# Mutations in a minibinder against Oligella urethralis single-stranded DNA-binding protein

Target, single-stranded DNA-binding protein from Oligella urethralis: MSAYINEATIMGNLGRKPELKYFADGTPSLRLSIATTFFWIDKQTGEKNQVTQWHMALLKGRQAENIANFMDKGDKIWVRGQLKHRDWVEADGTARQITEIDVRESKIINTRKRHDTSSASGDDMDVHDSFDMADMSDPLDGFSG

Starting design, a 63-residue minibinder: SRQATVNEFTRIAMQYAGSFQLWAKVVKALHKLGKKLFSPEEFKEFEKDFQEELFDAQYYANQ

Backbone model:
């Protein structure tokens, strides 16, 4: 056993509807796109700034099924796993490198009942948006609230 | 846990130097072939299916 640590934990919003796929042996597979947004205030100008980073997460098995059954675009998920760096070939043959989280553990933070994927009559998203704005304090020491 | 994939990943990364270049060329050739064989609408569907198959091939090569 070699000494190393490789662990990544993120919580963010899904960028698209989860679409479950199945391998030939029946194993479910799910690839997620997760957005995390960092906010800060520019000390020079007082202006609010933000940056959004997109993370790719891969799940298999029952976790994949659960996420696909209960989540949709915009819903919030928590994942923990290992960072994987892969050589990757796009469909047009372009070679690149991607980084993704090989998910070991996941938690649904927002559910269909509370944060409807389609806002037919619900307005759960406005609560979600307000809560995100109020909950996102400056994560850096450079600005203490 | 199946963190043994770290060792497999290292072996595959070492092998990939040669076979990855060939793999990329094969993918490019198949993409070009699809573009020649299909109408624009058919090619969109082909490309979507091809992306899914390519994902499986690349993801599960190390199972």
């Amino acid at each position: 056993m070699s000494a190393y640590i490789n662990e990544a934990t993120i919580m963010g919003n899904l960028g698209r509807k989860p679409e479950l796929k199945y391998f030939a042996d029946g194993t479910p597979s799910l690839r997620l796109s997760i957005a995390t947004t960092f906010f800060w205030i520019d000390k020079q100008t007082g202006e609010k700034n933000q940056v959004t980073q997109w993370h790719m997460a891969l799940l298999k098995g029952r976790q994949a099924e659960n996420i696909a059954n209960f989540m949709d675009k915009g819903d919030k998920i928590w994942v923990r796993g290992q960072l994987k760096h892969r050589d990757w070939v796009e469909a047009d043959g372009t070679a690149r490198q991607i980084t993704e989280i090989d998910v070991r553990e996941s938690k649904i933070i927002n559910t269909r009942k509370r944060h409807d994927t389609s806002s037919a009559s619900g307005d759960d998203m406005d609560v979600h948006d307000s809560f995100d704005m109020a909950d996102m304090s400056d994560p850096l020491d450079g600005f203490s609230g | 846990s199946r963190q043994a994939t770290v060792n497999e990943f290292t072996r595959i990364a070492m092998q990939y130097a040669g076979s990855f270049q060939l793999w990329a060329k094969v993918v490019k050739a198949l993409h070009k072939l699809g573009k020649k064989l299909f109408s624009p609408e058919e090619f969109k569907e082909f490309e979507k299916d091809f992306q899914e198959e390519l994902f499986d091939a690349q993801y599960y090569a190390n199972q």

All structures and effects on binding described here come from computation, not from experiment.

## V27Y

V27, in helix 2 of the starting design, rests against target V89 and G93. Here V27Y lowers predicted binding, and the starting design remains the current lead. The variant has no reliable modelled pose, but a tyrosine ring may be too bulky for the space valine occupies.

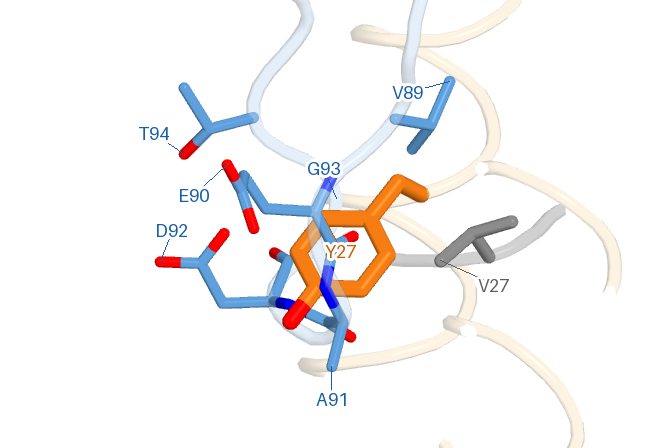
V27Y is laid onto the earlier design's pose near target V89, A91 and G93, with the old side chain gray, the new one orange and target residues blue. The close-ups each come from a single predicted structure, whose polar contacts are dashed; the text goes by what most predictions agree on, which may be fewer bonds.

## Q58M

Binder Q58, in helix 3, lies against target W88 and V89 and hydrogen-bonds to the V89 backbone. The Q58M variant is expected to bind more weakly than the current lead. Its placement is uncertain. Methionine has a similar length but lacks the amide, so it probably forfeits the hydrogen bond.

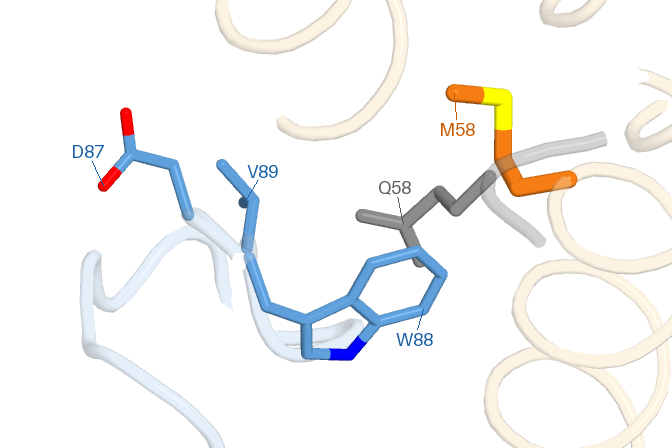
Q58M is shown with target D87, W88 and V89.

## Y59W

Binder Y59, in helix 3, contacts target F23, L58, K60 and R86. The Y59W variant is predicted to bind more avidly, and it becomes the current lead.

The pose shifts, and W59 meets target F23, S29, L30 and L58. Binder Q51 gains a hydrogen bond to the target A91 backbone and a contact with F143, while binder F55 reaches target M56. The broader indole plausibly suits this largely nonpolar patch, though the repositioning may contribute too.

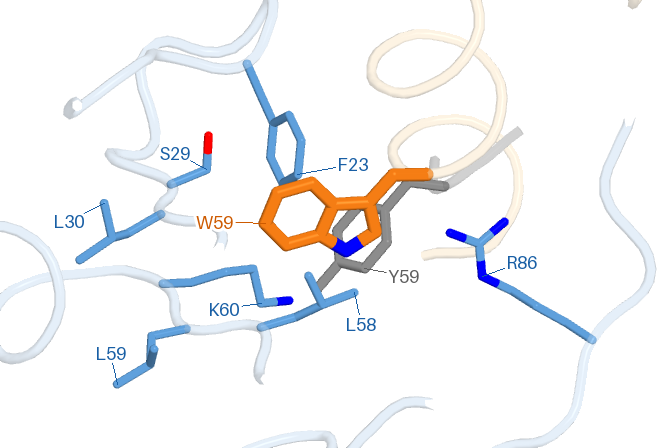
Y59W is shown with target F23, S29, L30, L58, K60 and R86.

## Q51G

In the Y59W lead, helix 3 residue Q51 touches target A91 and F143 and hydrogen-bonds to the A91 backbone. Against the target, Q51G makes for a much worse predicted binder, with no dependable pose. Glycine removes the side chain behind these interactions and may also loosen the helix.

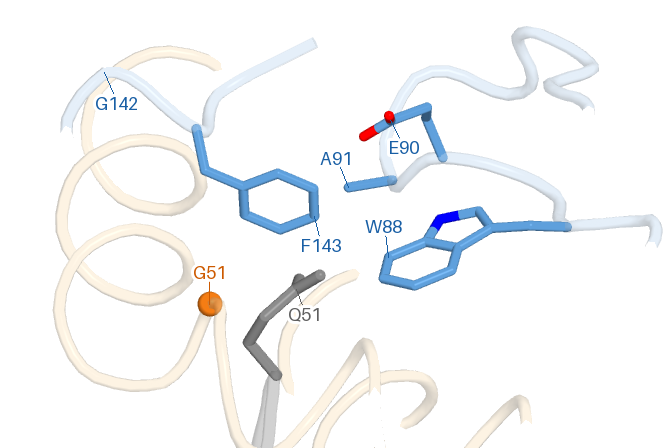
Q51G is shown with target W88, E90, A91 and F143.

## F20L

Binder F20, in helix 2, covers target D87, W88, V89 and A95. Here F20L reduces computed binding, so it is not kept. L20 retains only the contact with D87, suggesting that leucine, although hydrophobic, cannot span these strand residues as the flat ring does.

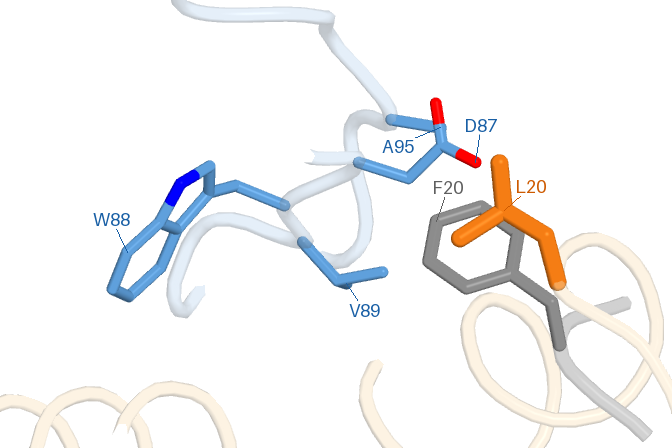
F20L is shown with target D87, W88, V89 and A95.

## E52T

Binder E52, in helix 3, forms salt bridges with target K21 and R31 and a hydrogen bond to the S144 backbone. One would expect the E52T variant to bind far more weakly than the current lead. No pose can be assigned with confidence. Threonine is short and neutral, so losing the charge pairing is a likely cause.

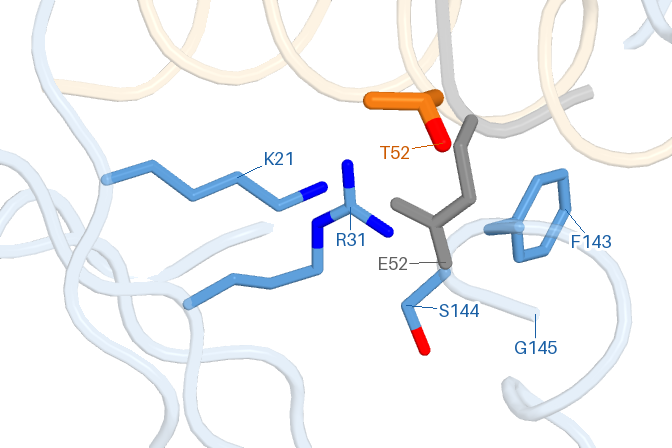
E52T is laid onto the earlier design's pose near target K21, R31 and S144.

## W23L

Binder W23, in helix 2, leans on target V89. The W23L variant is predicted to bind much more avidly, and the current lead now carries both W23L and Y59W.

L23 still touches V89. Elsewhere, binder Q51 picks up target E90 and binder N62 picks up target R86, while binder L54 leaves target A91. The smaller side chain may let the helices settle more comfortably, but these modest changes do not fully explain so large a gain.

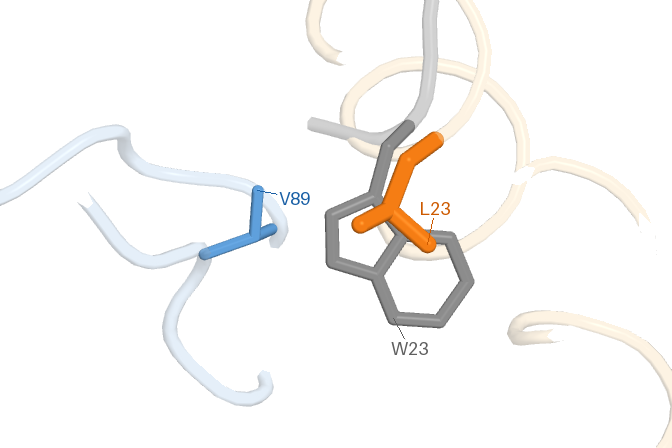
W23L is shown with target V89.

## F50I

Binder F50, in helix 3, sits against A91 in a target loop. F50I makes for a far poorer predicted binder than the current lead, and its pose is unresolved. Isoleucine is shorter and branches near the backbone, so it may fail to fill the space the ring occupies.

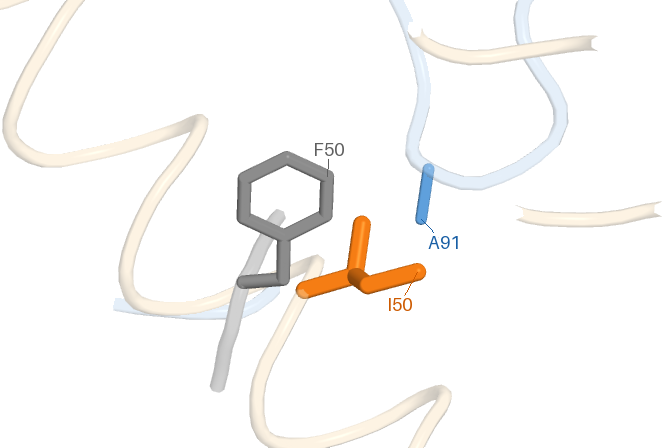
F50I is shown with target A91.

## Y60V

Binder Y60, in helix 3, contacts target F23 and D25 and hydrogen-bonds to D25. Here Y60V sharply lowers predicted binding.

V60 keeps only F23. Binder W59 gains target R86, while binder E52 loses target F143. Valine has neither the reach nor the hydroxyl of tyrosine, which probably accounts for the lost link to D25 and part of the decline.

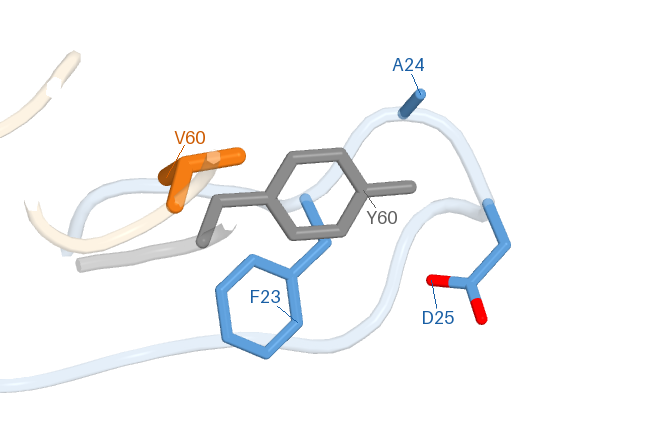
Y60V is shown with target F23, A24 and D25.

## E52Q

In the current lead, binder E52 pairs with target K21 and lies against F143. One would expect the E52Q variant to bind much less tightly.

Q52 only grazes target S144. Binder F55 also loses target R86 and F143, and binder N62 loses R86. Because glutamine nearly matches glutamate in shape, this result and E52T together point to the negative charge as the important feature.

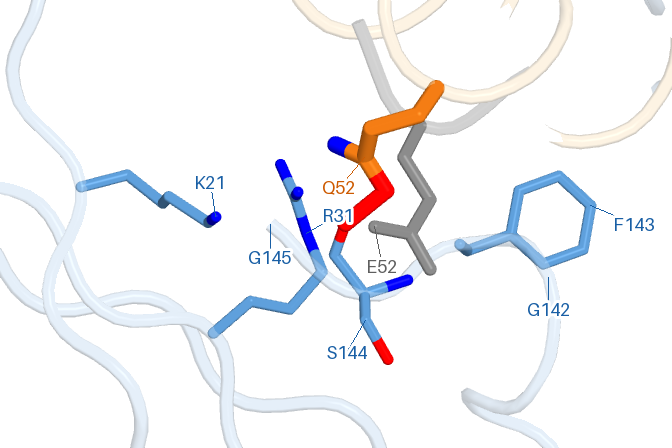
E52Q is shown with target K21, R31, F143 and S144.

## F50Q

F50Q places a polar side chain where the binder's phenyl ring meets target A91. This variant is predicted to bind far less avidly than the current lead, and it cannot be placed reliably. Since neither glutamine nor hydrophobic isoleucine substitutes, the ring's size and shape seem to matter, perhaps also for the binder's own fold.

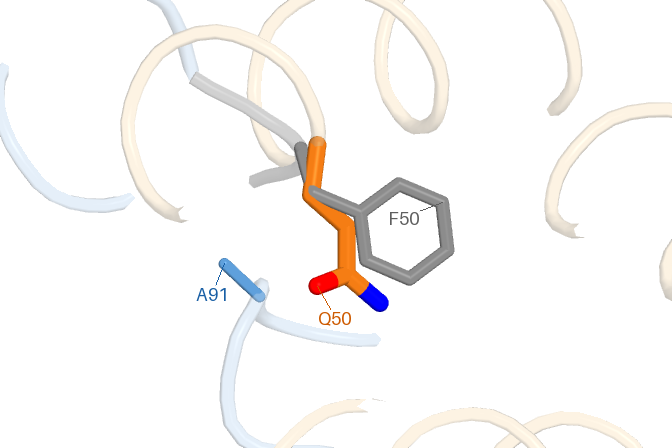
F50Q is shown with target A91.

## H31Y

Binder H31, in helix 2, touches target loop residues A91 and D92. Against the target, H31Y makes for a considerably worse binder in the model. Without a trustworthy pose the cause is unclear, although the longer tyrosine could crowd the loop.

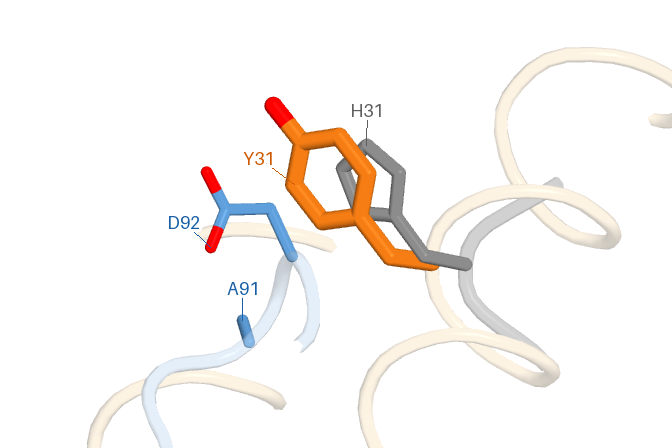
H31Y is laid onto the earlier design's pose near target A91 and D92.

## V27L

In the current lead, binder V27 nestles against target V89, A91 and G93. Here V27L greatly weakens predicted binding.

L27 retains only V89. Binder K28 and L54 gain target G93 and A91, respectively, and binder Y60 hydrogen-bonds to target S29. However, binder A24 leaves target V89, binder H31 leaves target A91, and binder E52 loses its salt bridge to target K21. As with tyrosine, extra bulk seems to spoil a close fit.

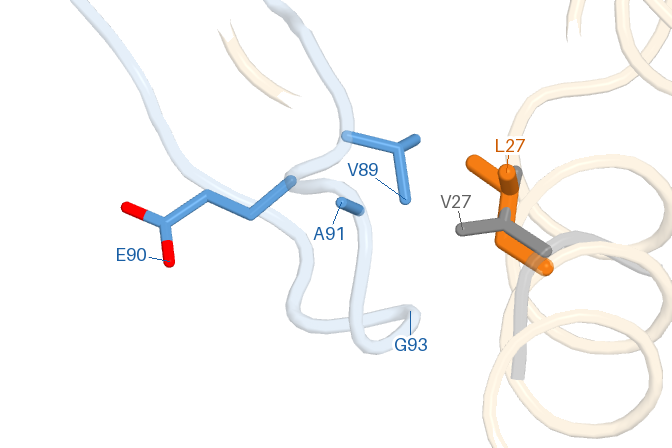
V27L is shown near target V89, A91 and G93, with the old binder laid onto the new pose.

## E53L

Binder E53, in helix 3, makes no consistent contact with the target. One would expect the E53L variant to bind much more weakly than the current lead.

L53 likewise has no stable partner. Binder W59 gains target M56 and W88 and a backbone hydrogen bond with R86, whereas binder H31 loses target A91 and binder Q51 loses target W88 and E90. The effect appears indirect, and the contacts do not reveal its cause.

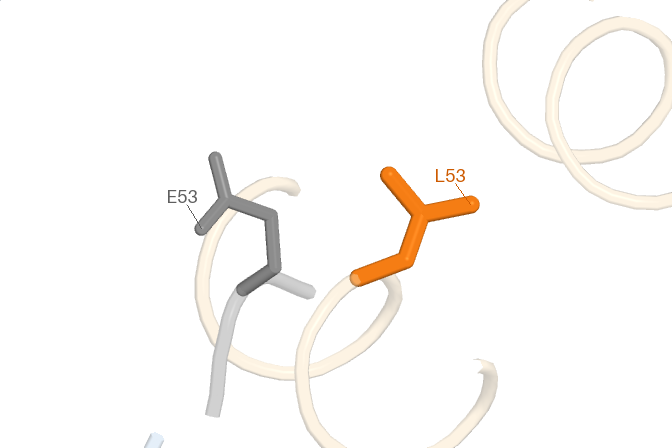
E53L is shown with no target residue close enough to be drawn.

## D56N

Binder D56, in helix 3, forms salt bridges with target K21 and R31. The D56N variant is predicted to bind far less avidly than the current lead.

N56 manages only a hydrogen bond to R31, and binder F55 and N62 both lose target R86. Asparagine preserves the size of aspartate, so the missing charge is the probable reason.

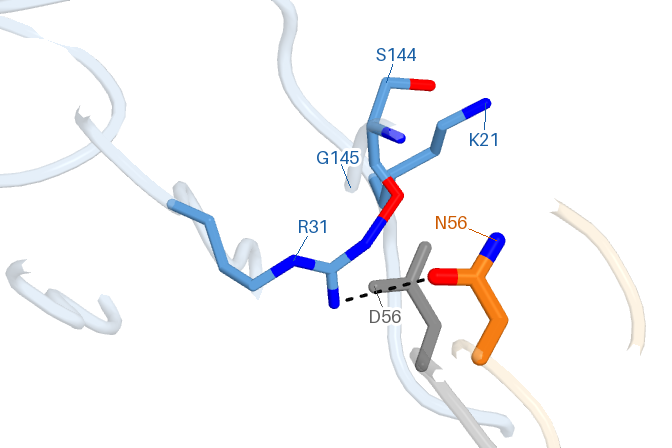
D56N is shown with target K21, R31, S144 and G145.

## W59R

In the current lead, binder W59 spreads across target F23, S29, L30, R31, L58, L59 and K60. W59R makes for a much worse predicted binder.

R59 keeps F23 and L58 but brings a positive charge close to target R31 and R86. Binder E52 loses target F143, binder F55 loses target R86, and binder D56 no longer pairs with target K21. Repulsion and the loss of the broad aromatic face probably both contribute.

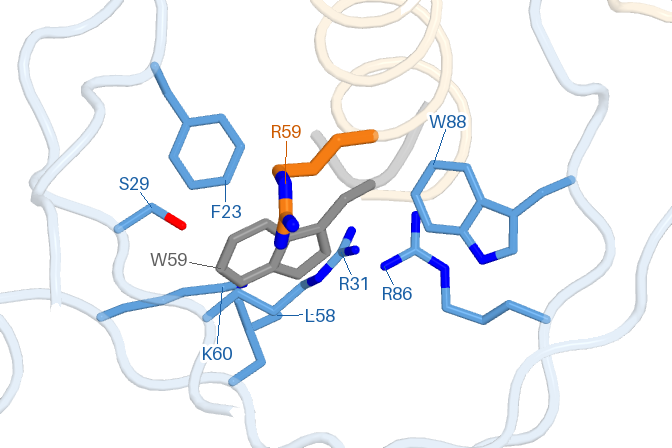
W59R is shown with target F23, R31, L58 and R86.

## The final design

The best design overall combines W23L and Y59W. It has a confidently modelled interface and is predicted to bind far better than the starting design.

Final sequence: SRQATVNEFTRIAMQYAGSFQLLAKVVKALHKLGKKLFSPEEFKEFEKDFQEELFDAQWYANQ

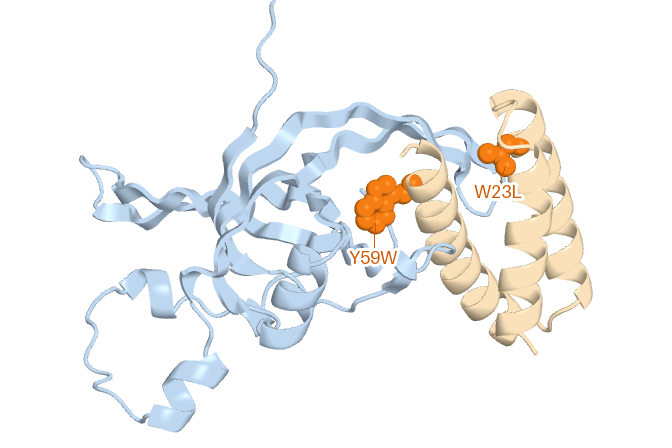
The final complex is shown with the target pale blue, the binder pale orange and the side chains that differ from the start as orange spheres.

## What the predictions favor

Along the target segment from D87 to A95, the predictions favor a close fit: phenylalanine at binder positions 20 and 50, compact valine at 27, histidine over tyrosine at 31, and leucine over tryptophan at 23. Binder Q51 and Q58 add hydrogen bonds to the target backbone at A91 and V89.

Around target F23 and L58, they favor large aromatics, with tryptophan at binder position 59 and, at 60, a tyrosine that reaches target D25. Binder F55 also packs broadly, including against target M56 and W88, but its contribution is untested. Target K21 and R31 are best met by the acidic binder residues E52 and D56.

The predictions argue against neutralizing those acids, placing a positive charge at binder position 59, enlarging position 27, or giving up the rings at 20, 50 and 60 or the amides at 51 and 58. They also favor glutamate over leucine at binder position 53, so a residue without steady target contacts is not necessarily free to change.